# A minibinder at the surface of a JAB domain

The starting design was a 65-residue minibinder set against a JAB domain-containing protein from Pseudomonadota. All structures and binding outcomes here are a computer model's predictions, not measurements.

Target: MIEVVLPANVAVKLRRELRRAGDREIGGVLAGEDLGGGRFLVADLSVQRSGGGVAHFVRDPGAHRRFMRRFLARTGNDYTRFNYLGEWHSHPSFPALPSGTDLRQMQGLIEERGQPANFLVLLVVKLGRGGEIEATGHAFRRGAHVVQARVAREEGGEVLAPKTPFERLSGTWMAWRREGAKWL

Starting binder: MKNVQNMTDEEIEKLADEIIKDYKGKNKEKAKKALVEVFKKLARDPDSLGPPFILEIVAIFFDED

The binder presented its second and third helices and the loop between them. From that loop, Leu49 reached a patch including target Phe40, Leu85 and Phe119. Both helices met target Tyr79, helix 3 lay near target Arg65 and Arg69, and the N-terminus approached target Arg142. Each step modified the current lead, which was replaced only when a variant ranked higher.

## The C-terminal region and central loop

Step 1, E64R, left the ranking about the same and was not kept. This tail position went from grazing target Arg69 to grazing Arg65, probably too peripheral for its charge to matter.

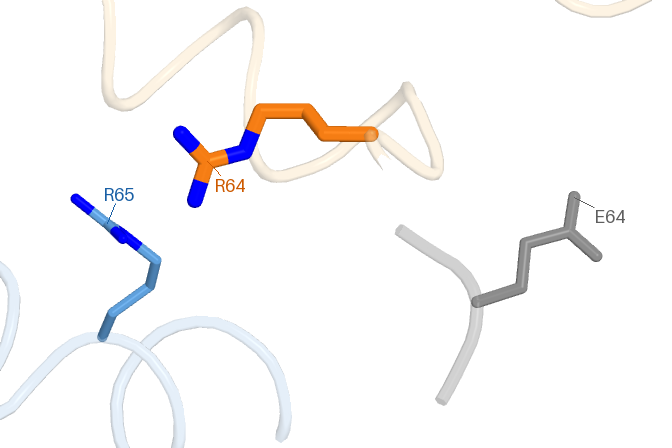
E64R near target Arg65, with the old binder overlaid on the new pose, the old side chain gray, the new one orange and target residues blue. Dashes in these pictures mark polar contacts in a single prediction; a bond that most other predictions lack is treated as absent in the text.

Step 2, L49N, gave a poorer predicted binder. Asparagine hydrogen-bonded to the backbone of target Asn118 and Phe119 but covered less of leucine's patch, and the pose shifted. The polar bonds apparently could not replace the lost hydrophobic burial.

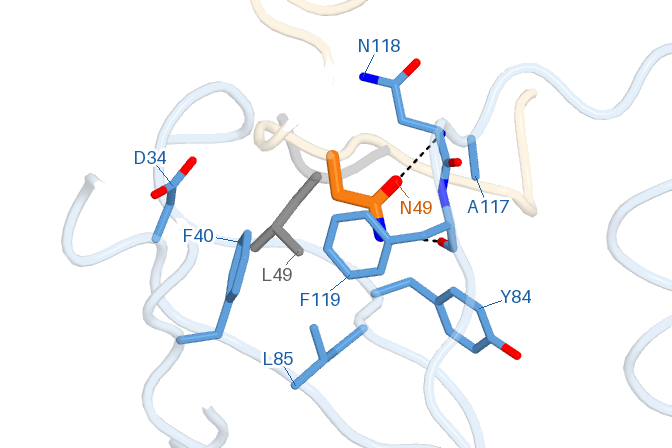
L49N among target Phe40, Leu85, Asn118 and Phe119.

With A59D, step 3 ranked higher and became the current lead. In helix 3, alanine had rested against target Arg65; aspartate only skirted Arg65 and Arg69, while binder Asp63 gained packing against Arg69. A negative charge plausibly suits this basic surface even without close pairing.

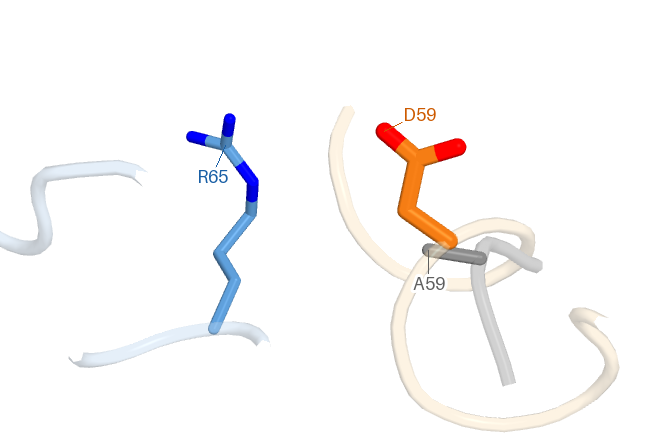
A59D beside target Arg65.

## The termini, loop entrance and helix 3

Step 4, N3W+P46W, ranked far lower. Binder Trp3 still met target Arg142, and Trp46 kept the backbone bond to target Arg141, but the pose moved and binder Gln5 lost its bond to target Pro116. Either bulky ring may have been responsible.

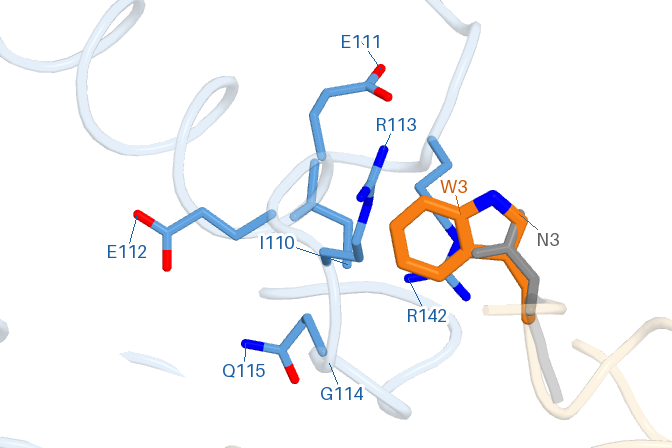
N3W near target Arg113, Gly114 and Arg142.

Predicted affinity was also far lower in step 5, D45P+E64I. Binder Asp45 had made a backbone hydrogen bond to target Asn118, but the variant could not be placed reliably. Since position 64 had tolerated arginine, proline's restriction of the loop backbone is a reasonable, unproven suspect.

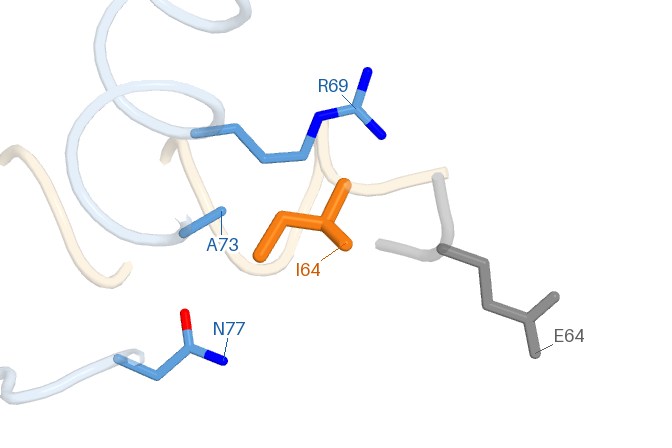
E64I overlaid on the earlier pose, near target Arg69, Ala73 and Asn77.

Step 6, I60E, ranked lower. The helix 3 isoleucine had leaned on target Arg65 and Met68, whereas glutamate merely brushed Arg69 and Arg168 in a shifted pose. Nonpolar contact seems more useful here than another acid.

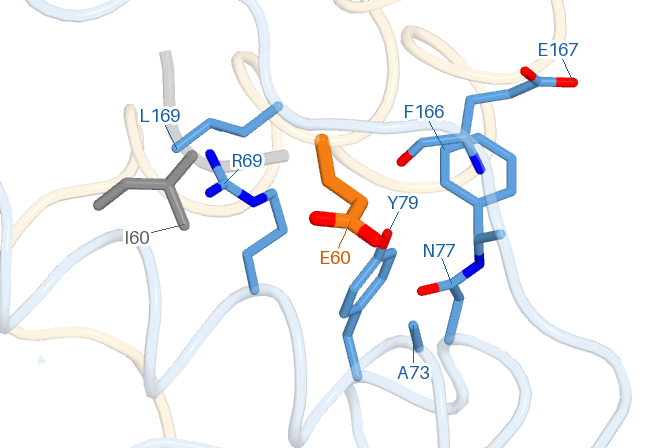
I60E near target Arg69 and Tyr79, with the old binder overlaid on the new pose.

## The loop's flanks and the scaffold

Step 7, L42I+P52I+F53Y, produced a better predicted binder, and all three substitutions were carried forward. In helix 2, Ile42 preserved leucine's contacts with target Pro116 and Asn118. At the loop's exit, Ile52 retained target Tyr84 and added His64 and Gln115, while the ring at 53 moved from target Leu109, Glu112 and Gln115 to Pro61 and His64. Binder Glu56 also gained a hydrogen bond to His64. This repacking may explain the gain, though no substitution was tested alone.

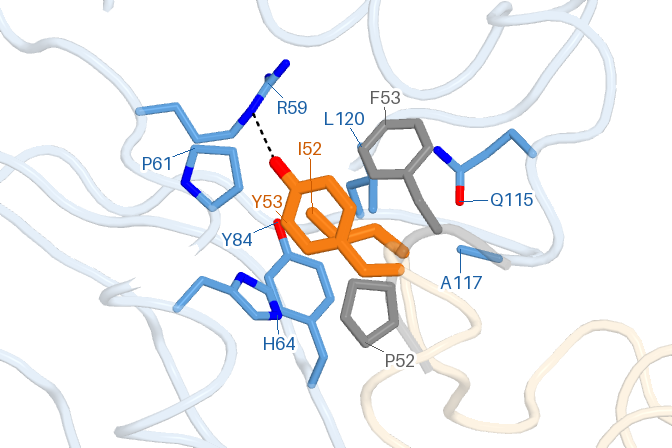
P52I and F53Y with target Pro61, His64, Tyr84 and Gln115.

Step 8, K2M+Y23K, ranked higher and became the current lead. Neither loop position touched the target consistently, before or after, so direct contacts do not explain the result. Elsewhere, binder Pro51 gained a backbone-to-backbone hydrogen bond with target Ala117, binder Asn3 bonded to target Arg142, and binder Phe39 met target Pro116, suggesting an indirect effect.

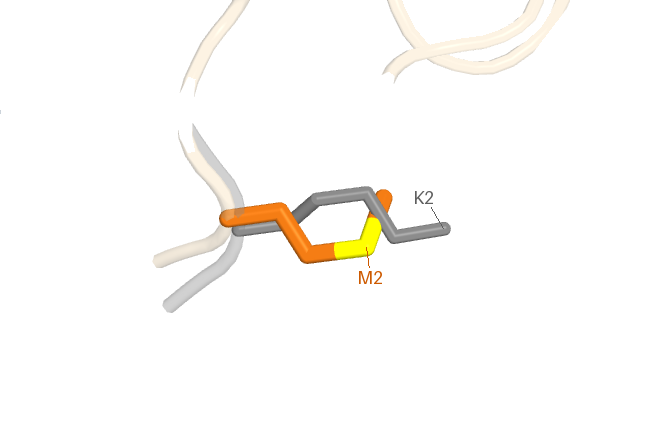
K2M, with no target residue close enough to draw.

## The central loop and its neighbours

In step 9, P51S made predicted affinity far lower. The bond to target Ala117 disappeared, leaving serine loosely beside target Asn83 and Pro116, and binder Asn3 let go of target Arg142. Proline's rigid ring may hold the backbone in position for that Ala117 bond.

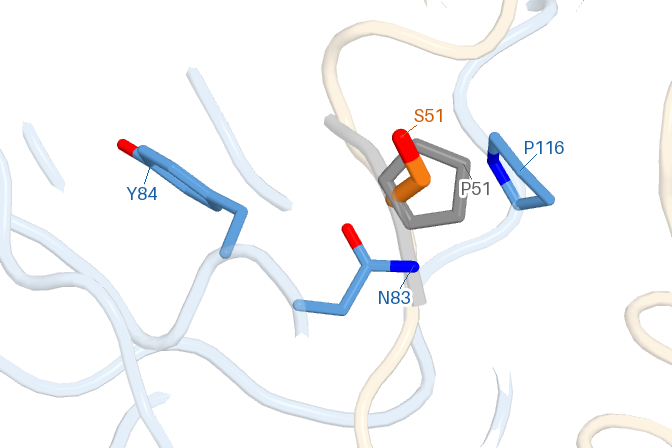
P51S near target Asn83, Tyr84 and Pro116.

Step 10, Q5D+I52F+Y53G, was a far poorer predicted binder. Near the N-terminus, Asp5 traded hydrogen bonds with target Pro116 and Asn118 for a salt bridge to Arg142. Binder Phe52 left target Leu109 and Gln115 for a patch including His64, Arg65 and Met68, while Gly53 lost tyrosine's contact with His64. The new contacts apparently did not offset these losses, and glycine may also have loosened the loop.

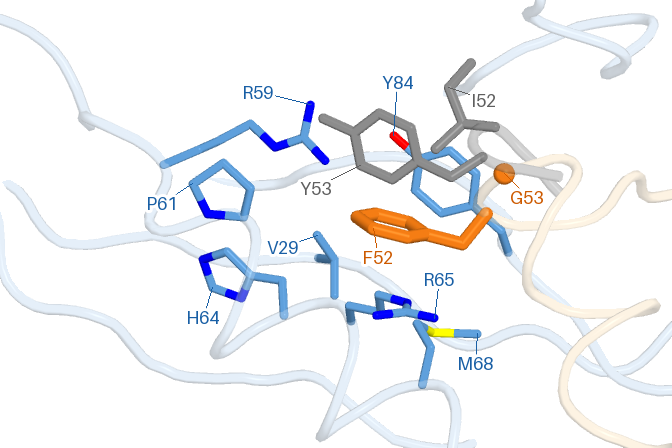
I52F and Y53G near target His64, Arg65, Met68 and Tyr84.

V38L+P51N ranked far lower in step 11. In helix 2, position 38 switched from target Tyr79 to Thr80. Binder Asn51 bonded to target Asn83 and lay against Tyr84, but lacked the Ala117 bond. That echoes the serine result, although V38L may have contributed.

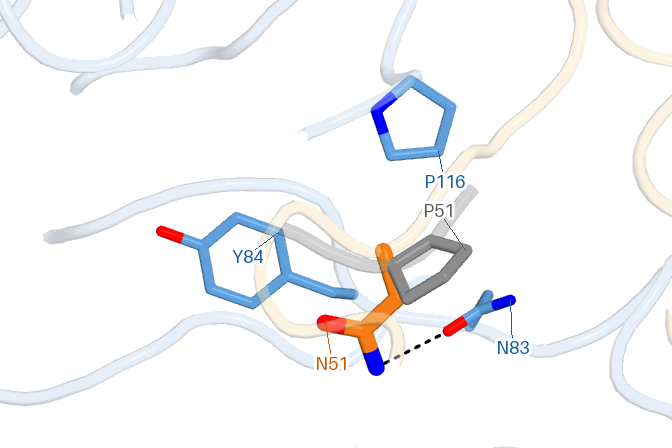
P51N beside target Asn83, Tyr84 and Pro116.

Step 12, A34M+S48T+D59I, had far lower predicted affinity. Met34 in helix 2 kept alanine's contact with target Tyr79, but binder Thr48 lost serine's hydrogen bond to target Asn118. Binder Asp59, which by now formed a salt bridge with target Arg65, gave way to an isoleucine that could only rest against it. Either polar loss could have been costly.

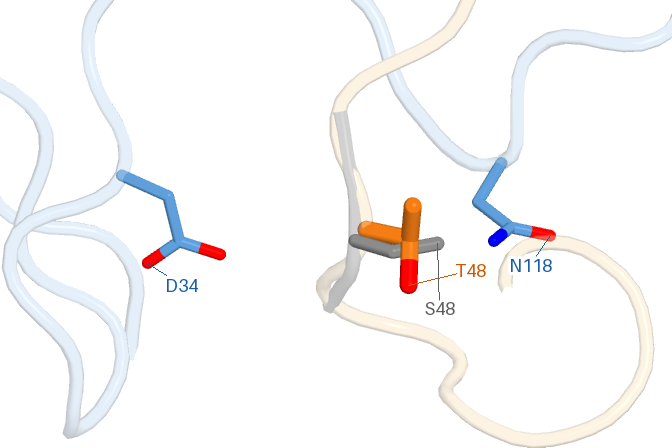
S48T near target Asp34 and Asn118.

Step 13, Q5Y+P51G, ranked far lower. Binder Tyr5 only grazed target Asn118, where glutamine had bonded to both that residue and Pro116. Flexible Gly51 lost the bond to target Ala117, again consistent with a need for proline, though the two effects cannot be separated.

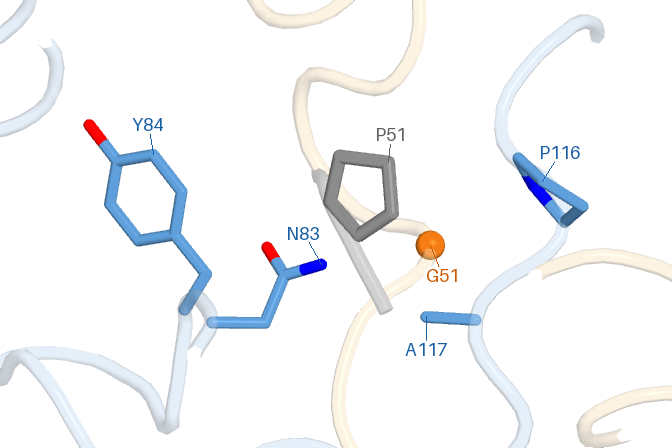
P51G near target Tyr84, Pro116 and Ala117.

The pair in step 14, P46H+L49N, gave a far poorer predicted binder. Binder His46 retained the backbone bond to target Arg141. Binder Asn49 again exchanged broad packing for bonds to the backbone of target Asn118 and Phe119. Given step 2, losing leucine probably accounts for at least part of the drop.

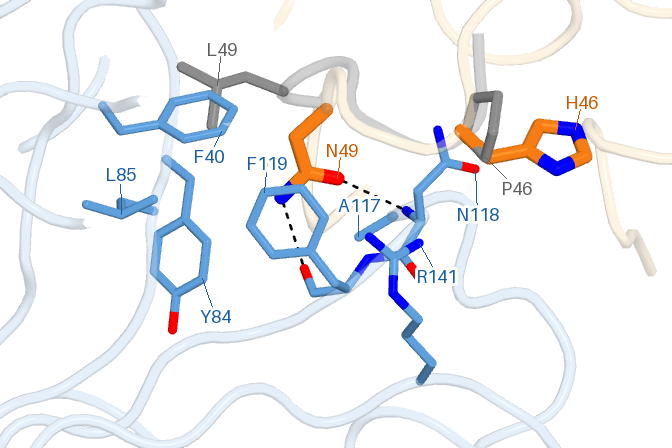
L49N and P46H with target Phe40, Asn118, Phe119 and Arg141.

Predicted affinity was far lower for step 15, D45A+G50A+I52L. Binder Ala45 lost the backbone bond to target Asn118, Ala50 pressed on target Ala117 where glycine had only skimmed it, and Leu52 exchanged target Gln115 for His64. Even these modest substitutions may have disturbed a closely fitted loop, but their separate effects are unknown.

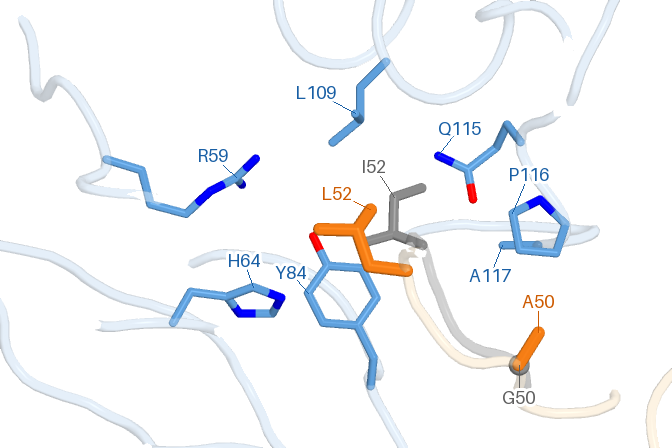
I52L and G50A among target His64, Tyr84, Gln115 and Ala117.

Step 16, Y53A+D59A, ranked far lower. Trimming both side chains removed the aromatic contact with target His64 and the salt bridge to target Arg65. Step 3 suggests that the aspartate mattered; the tyrosine's share remains uncertain.

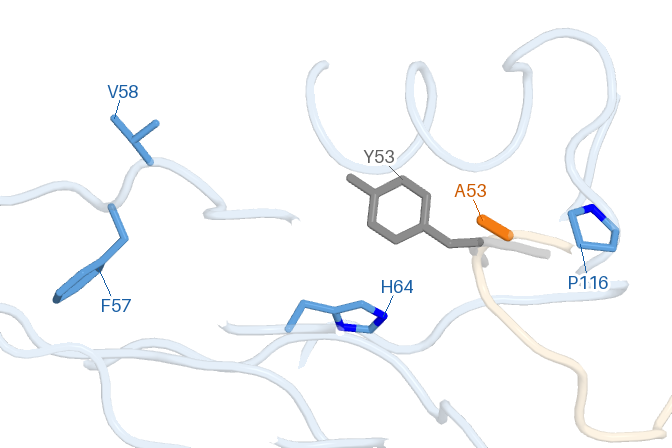
Y53A near target His64 and Pro116.

## The whole interface

The best design came from step 8. It carried K2M+Y23K+L42I+P52I+F53Y+A59D and ranked far higher than the start, with a confidently predicted interface.

Final binder: MMNVQNMTDEEIEKLADEIIKDKKGKNKEKAKKALVEVFKKIARDPDSLGPIYILEIVDIFFDED

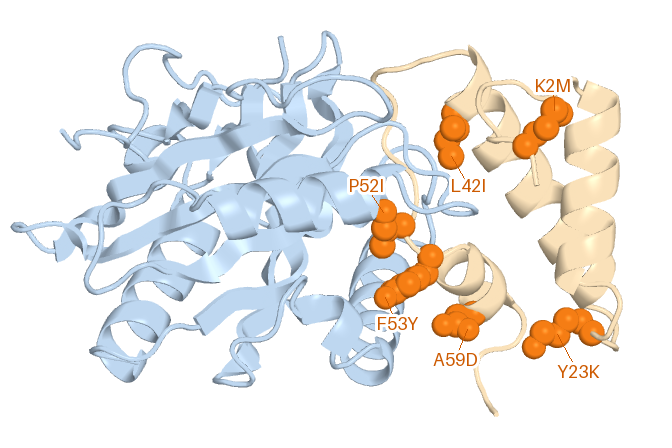
The final complex, with the target pale blue, the binder pale orange and side chains differing from the start as orange spheres.

The predictions favor a binder whose central loop places hydrophobic Leu49 on target Phe40, Leu85 and Phe119, and rigid Pro51 against the backbone of target Ala117. In helix 3, they favor an acid at 59 facing target Arg65 and a nonpolar side chain at 60. Single substitutions support each of these preferences.

Combined substitutions suggest, less firmly, keeping the binder's branched Ile52 against target Tyr84, an aromatic ring at 53 against target His64, and small Gly50 within the loop. They also favor preserving the hydrogen bonds from binder Gln5, Ser48 and the Asp45 backbone to target Asn118.

The predictions argue against polar replacements at binder positions 49 and 60, replacing Pro51, or removing the charge at 59. Added bulk and new hydrogen bonds were no guarantee of higher predicted affinity when they came at the expense of the loop's existing fit.